# Nanobody mutants against a bacterial DUF4258 domain-containing protein

Target, a bacterial DUF4258 domain-containing protein: MVKRKSLRPAKEPNLMQKIRVALASGDYLDTVHASERQAERNITAPEYEYVLKHGWHEASKDRLDESYDAWNYAIRGRTLEQRELRVIVSFDPAGLLIITVIDLEVA

Starting nanobody and first baseline, numbered sequentially along the chain: QVQLQESGGGLVQAGGSLRLSCAVSGIDDGKYFGYWYRQAPGKQRELVAIILTSGGANYADSAKGRFTISRDNTKNTVYLQMDNLKPEDTAVYYCNALHGGVKYWGQGTQVTVSS

Co-folded model of the target and the binder:
């Protein structure tokens, strides 16, 4: 077996399940940036939580945060009110981080 | 049992500095989200800064460029270094830890900035 030198960390193999576990346990936090974006767009915590529980991994929008050598993952979906959101998340040893919430229907 | 103890508050002249400390006991694995909040008289409590287990920091706009949150995992202590203090920074400062789905609060420490 040849060990490849990787310039990028591996992505989470069970991303959606890990997110759902963190939401259920309460081990997640809104960053200041996510909170400011929520207030600006009148997006509530139940709305982005619904998208995190029921949406899909939009893998093409994942971005490596090279400062922390960690992936930011994009989760996309529609709320019960049919707002389309992209929720950017990452992980810390203490739990899930909500990095930002983007309302995709606002131009 | 989880306990948070703030210290380092006090009276300081405008332009001065203070370092707040928050000793965290009862979280032996060090896996918690740390926070500083503040509340001025007659105002809503506002988030100042967040620190991750990894040491990554996140700041409210009012704190950016002047305040630094940090942690020393060997002492299980979270710090807030406050520089270039202004009278509007006068408030009670609270430390928090989120661990295991529960948010723990300290008692608060008063910071007073005179002009």
């Amino acid at each position: 077996m040849v060990k490849r030198k990787s310039l990028r960390p591996a992505k989470e193999p069970n991303l959606m399940q890990k997110i759902r576990v963190a939401l259920a346990s309460g081990d997640y936090l809104d960053t200041v940036h996510a909170s400011e974006r929520q207030a600006e767009r009148n997006i509530t915590a139940p709305e982005y939580e619904y998208v995190l529980k029921h949406g899909w991994h939009e893998a093409s929008k994942d971005r490596l945060d090279e400062s922390y050598d960690a992936w930011n993952y994009a989760i996309r979906g529609r709320t019960l009110e049919q707002r389309e959101l992209r929720v950017i998340v990452s992980f810390d040893p203490a739990g899930l981080l909500i990095i930002t919430v983007i309302d995709l229907e606002v131009a | 049992q989880v306990q948070l103890q703030e210290s380092g508050g006090g009276l300081v002249q405008a332009g001065g500095s203070l370092r707040l400390s928050c000793a965290v006991s009862g979280i032996d694995d060090g896996k918690y989200f740390g926070y500083w909040y503040r509340q001025a008289p007659g105002k809503q409590r506002e988030l100042v800064a967040i620190i991750l287990t990894s040491g990554g920091a996140n700041y409210a706009d009012s704190a950016k460029g002047r305040f630094t949150i940090s942690r020393d995992n060997t002492k299980n202590t979270v710090y807030l270094q406050m520089d270039n203090l202004k009278p509007e920074d006068t408030a009670v400062y609270y430390c928090n830890a989120l661990h295991g789905g529960v948010k723990y609060w300290g008692q608060g420490t008063q910071v007073t900035v005179s002009s």

All structures and effects on binding described here are computed, not measured.

## 1. T53A and Y59I

In the nanobody's CDR2, Thr53 hydrogen-bonds to target Asp92 through both backbone and side chain and rests against Pro93, while Tyr59 grazes target Val32. The calculation favors the mutant, which becomes the baseline. Ala53 keeps the backbone bond and the Pro93 contact and also reaches target Ala94; Ile59 remains peripheral. Nanobody Ser54 gains a hydrogen bond to Asp92, perhaps replacing the one lost, but neither mutation can be credited alone.

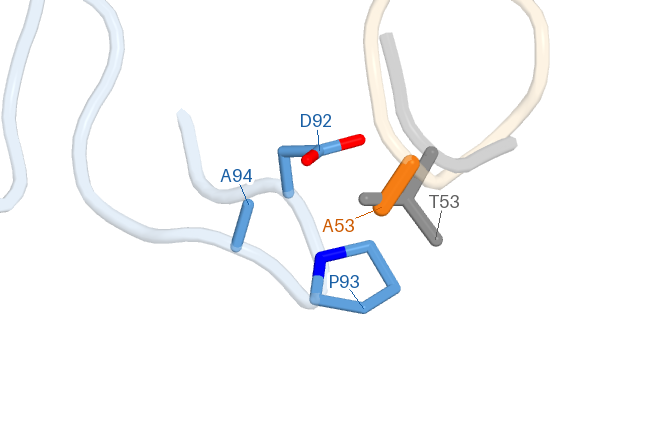
T53A beside target Asp92, Pro93 and Ala94, with the old side chain gray, the new one orange and target residues blue. These views use one predicted model apiece and draw its polar contacts as dashes; the description keeps to bonds found in a majority of the models.

## 2. N58R and H99D

CDR2 Asn58 lies against target Val32 and hydrogen-bonds to its backbone, whereas CDR3 His99 only brushes target Asp27. The predicted effect is strongly negative, with no reliable complex. Arginine may be too long for the backbone bond, or the new aspartate may repel Asp27.

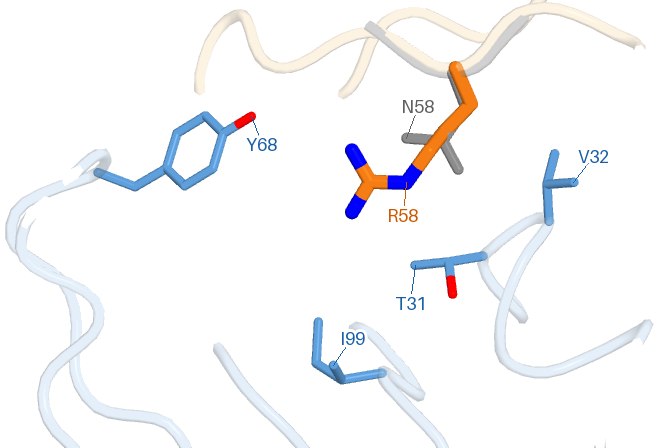
N58R, overlaid on the baseline pose, with target Thr31, Val32, Tyr68 and Ile99.

## 3. L98F and G100A

Both positions lie in CDR3: Leu98 skims target Gly26 and Tyr28, and the backbone of Gly100 hydrogen-bonds to target Asp27. This pair is heavily disfavored, and its placement is uncertain. Either added bulk could push the loop away from Asp27.

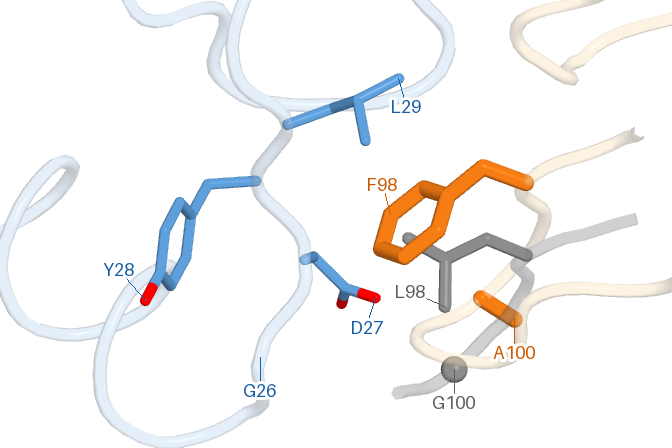
L98F and G100A near target Gly26, Asp27, Tyr28 and Leu29.

## 4. L98T and G101I

The lightly engaged Leu98 is changed together with CDR3 Gly101, which also bonds to target Asp27 through its backbone. The calculation strongly disfavors the mutant and finds no dependable binding mode. A branched residue may not fit where glycine does, although Thr98 could contribute.

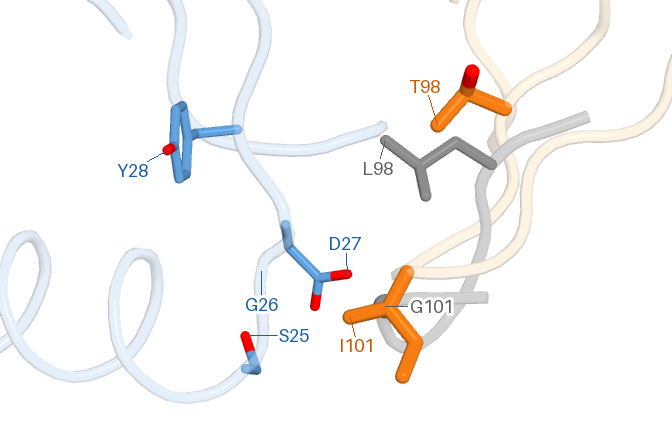
G101I and L98T near target Ser25, Gly26, Asp27 and Tyr28.

## 5. F33V

Phe33 of CDR1 spreads across target Tyr28, Leu29, Asp92, Ala94, Gly95 and Leu97. With valine, the predicted effect is sharply negative and the complex is poorly defined. The smaller side chain probably cannot cover this largely nonpolar patch, suggesting that the ring is an anchor.

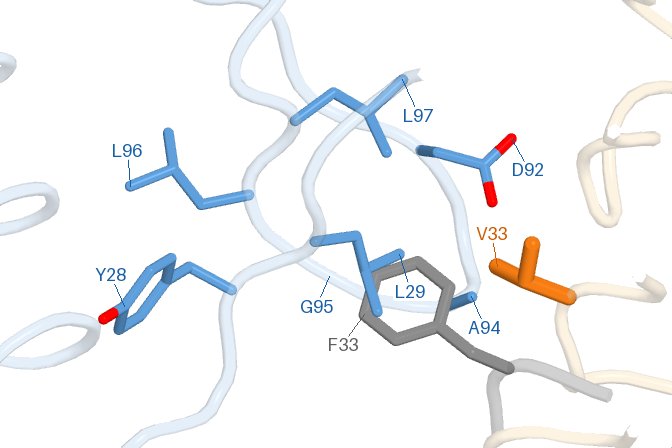
F33V with target Tyr28, Leu29, Asp92 and Ala94 through Leu97.

## 6. K31L

CDR1 Lys31 leans on target Pro93. The calculation is essentially indifferent to leucine, so the baseline stands. Leu31 keeps the proline contact, and nanobody Leu98 gains one with target Leu29. Lysine's aliphatic stem apparently matters more here than its charge.

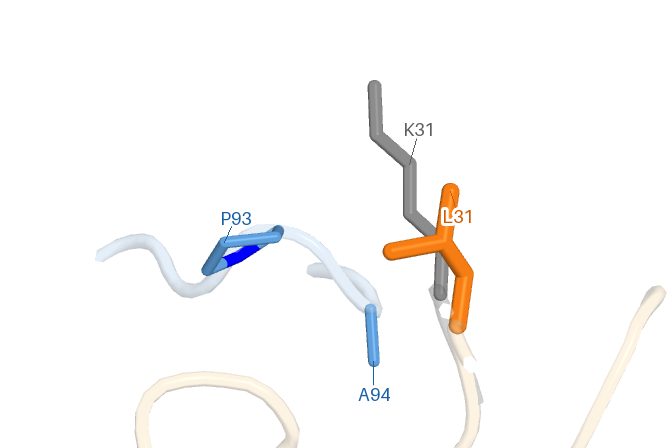
K31L beside target Pro93 and Ala94.

## 7. K31V and A53R

Nanobody Lys31 and Ala53 both meet target Pro93, and Ala53 also touches Ala94 and bonds to Asp92 through its backbone. Together the mutations are strongly disfavored, leaving no trustworthy pose. Arginine could pair with Asp92 in principle but may crowd this loop; a cost from the shorter Val31 is also possible.

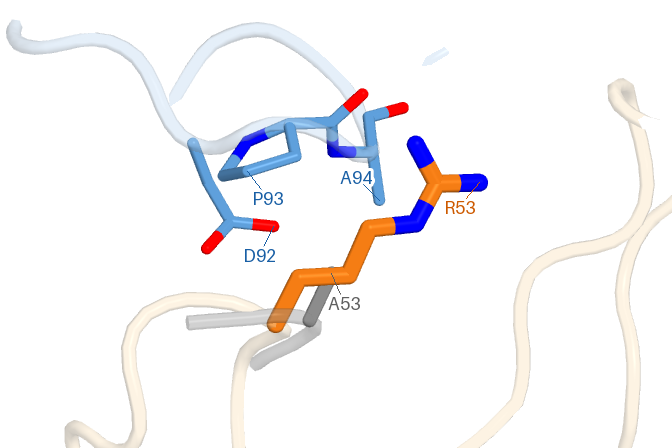
A53R, overlaid on the baseline pose, with target Asp92, Pro93 and Ala94.

## 8. I50R

Ile50 in CDR2 makes a hydrophobic contact with target Leu29. Arginine has a large negative predicted effect, and the nanobody cannot be placed reliably. Forcing a long, charged side chain into a nonpolar contact is the likely cause.

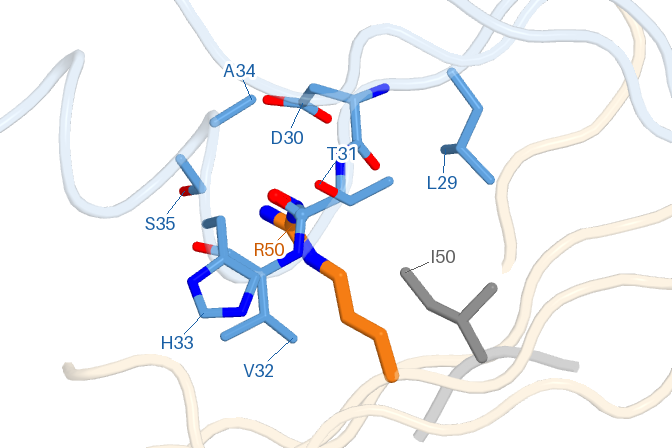
I50R beside target Leu29 through Ser35.

## 9. N58Q

This mutation lengthens by one methylene the nanobody amide that touches target Val32 and bonds to its backbone. The predicted effect is about neutral, and the baseline is retained. Gln58 gives up the hydrogen bond and settles against target Thr31, which may compensate.

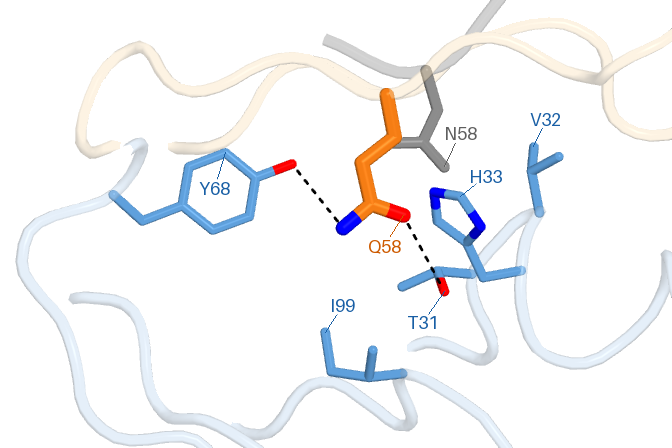
N58Q with target Thr31, Val32, His33, Tyr68 and Ile99.

## 10. G101V

Nanobody Gly101, a backbone partner of target Asp27, is now changed alone. Valine is heavily disfavored, and no convincing complex emerges. As with isoleucine in mutant 4, a β-branched side chain probably obstructs the close approach or the loop conformation that glycine allows.

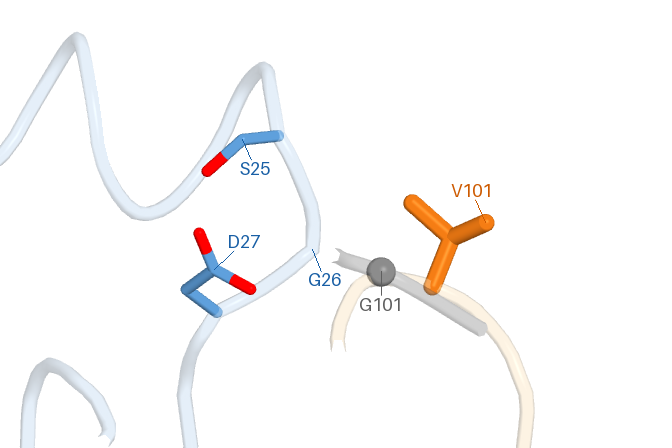
G101V near target Ser25, Gly26 and Asp27.

## 11. L98F and G100L

Phenylalanine again replaces nanobody Leu98, at the edge of target Gly26 and Tyr28, while leucine replaces Gly100, which bonds to target Asp27. The predicted effect is strongly negative, with the pose unresolved. Crowding is plausible, but because mutant 3 shares L98F, the loss cannot be pinned on position 100.

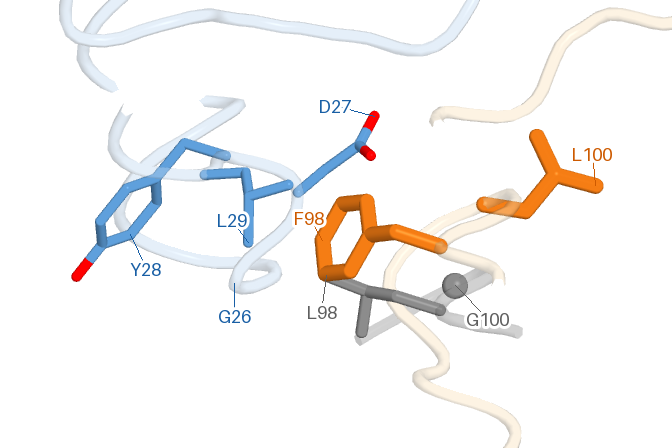
L98F and G100L near target Gly26, Asp27, Tyr28 and Leu29.

## 12. L98R

Here the only change is to nanobody Leu98, with its slight contact with target Gly26 and Tyr28. The calculation disfavors arginine, even though Arg98 hydrogen-bonds to the backbone of both residues. The contacts do not explain this loss, and they show that added hydrogen bonds need not improve a design.

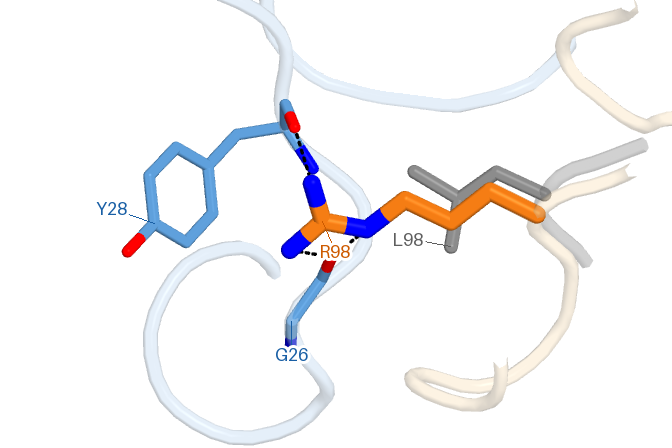
L98R beside target Gly26 and Tyr28.

## 13. I50V and G100F

The mutant shortens nanobody Ile50, which rests on target Leu29, and adds a ring at Gly100, the backbone partner of target Asp27. It is strongly disfavored and yields no credible pose. Every replacement of Gly100 so far shares this result, suggesting little room there, but weaker packing by Val50 may also be responsible.

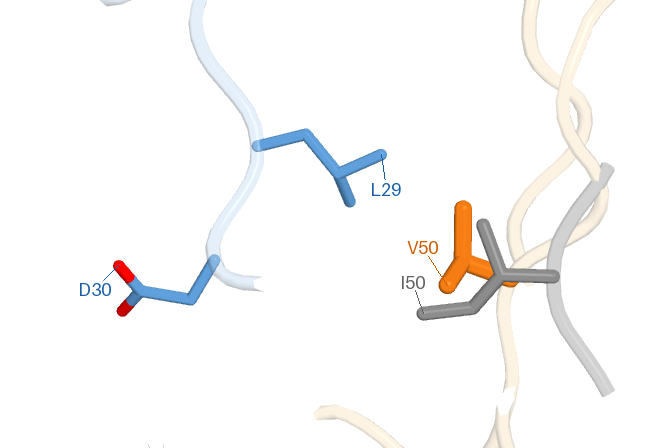
I50V near target Leu29 and Asp30.

## 14. Y32L

Tyr32 in CDR1 makes only glancing contact with target Ala94. For leucine the predicted effect is severely negative, and the binding mode becomes uncertain. So slight a contact does not account for this; the tyrosine may instead support the loop that presents Phe33.

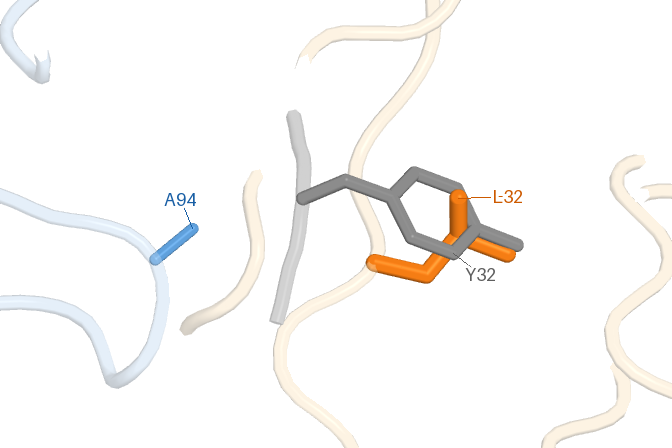
Y32L, overlaid on the baseline pose, with target Ala94.

## 15. L52T

CDR2 Leu52 sits against target Leu97. Threonine is favored by the calculation and joins T53A and Y59I in the baseline. Thr52 keeps the Leu97 contact while also touching and hydrogen-bonding to target Asp92, and nanobody Leu47 and Asn58 now reach target Ala34. With both a methyl and a hydroxyl group, threonine seems suited to this boundary between nonpolar and acidic surface.

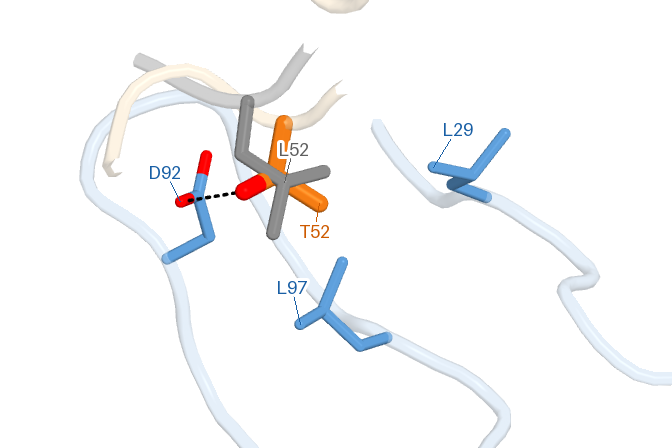
L52T with target Leu29, Asp92 and Leu97.

## 16. N58D

In the new baseline, nanobody Asn58 rests against target Ala34. Aspartate has a large positive predicted effect and is carried forward. Asp58 lies against target Thr31 and Val32 and hydrogen-bonds to the backbone of Val32 and His33. Elsewhere in the nanobody, Leu47 moves from target Ala34 to Val32, Asp61 gains a backbone bond to target Glu36, and Leu98 meets target Tyr28. A short carboxylate probably suits the exposed backbone NH groups at the start of this helix better than an amide or a positive charge does.

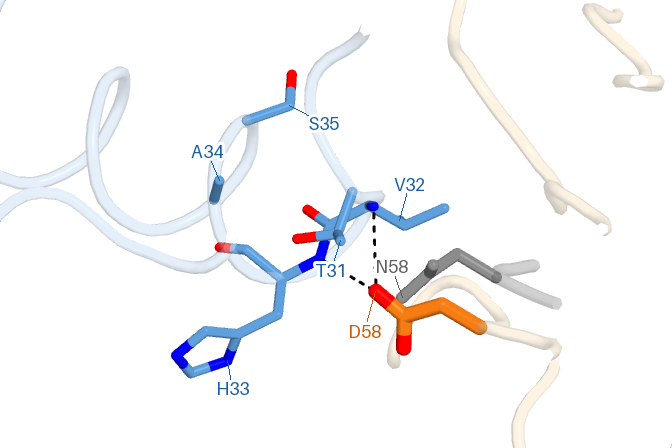
N58D with target Thr31 through Ser35.

## What the target wants from a binder

The best design carries L52T, T53A, N58D and Y59I. The calculation strongly favors it over the starting nanobody and models its interface with confidence.

Final sequence: QVQLQESGGGLVQAGGSLRLSCAVSGIDDGKYFGYWYRQAPGKQRELVAIITASGGADIADSAKGRFTISRDNTKNTVYLQMDNLKPEDTAVYYCNALHGGVKYWGQGTQVTVSS

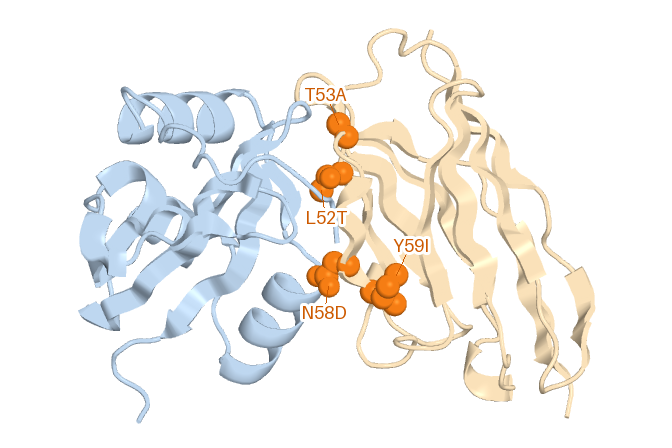
The whole final complex, with the target pale blue, the nanobody pale orange and the side chains that differ from the start as orange spheres.

The predictions favor a hydrophobic center on target Leu29 and Leu97, covered by the nanobody's aromatic Phe33 and flanked by Tyr35 and the aliphatic Ile50. Around it, they favor short side chains placed for polar contacts. Nanobody Thr52, Ala53 and Ser54 engage target Asp92 through hydroxyl and backbone groups, while Asp58 meets the backbone of target Val32 and His33. Nearby, framework Asp61 forms a salt bridge with target Arg37, though it stays close to the like-charged Glu36. At target Asp27, the predictions favor keeping the nanobody's glycines, with direct evidence for Gly101 and only paired mutations for Gly100. Nanobody position 31 accepts either lysine or leucine against target Pro93.

The changes to avoid in the nanobody, according to the calculation, are replacing the rings at 32 and 33 with smaller aliphatic side chains, adding a branched side chain at 101, and placing arginine at 50 or 98. Arginine at 53 or 58 is also suspect, although each appears only alongside another mutation.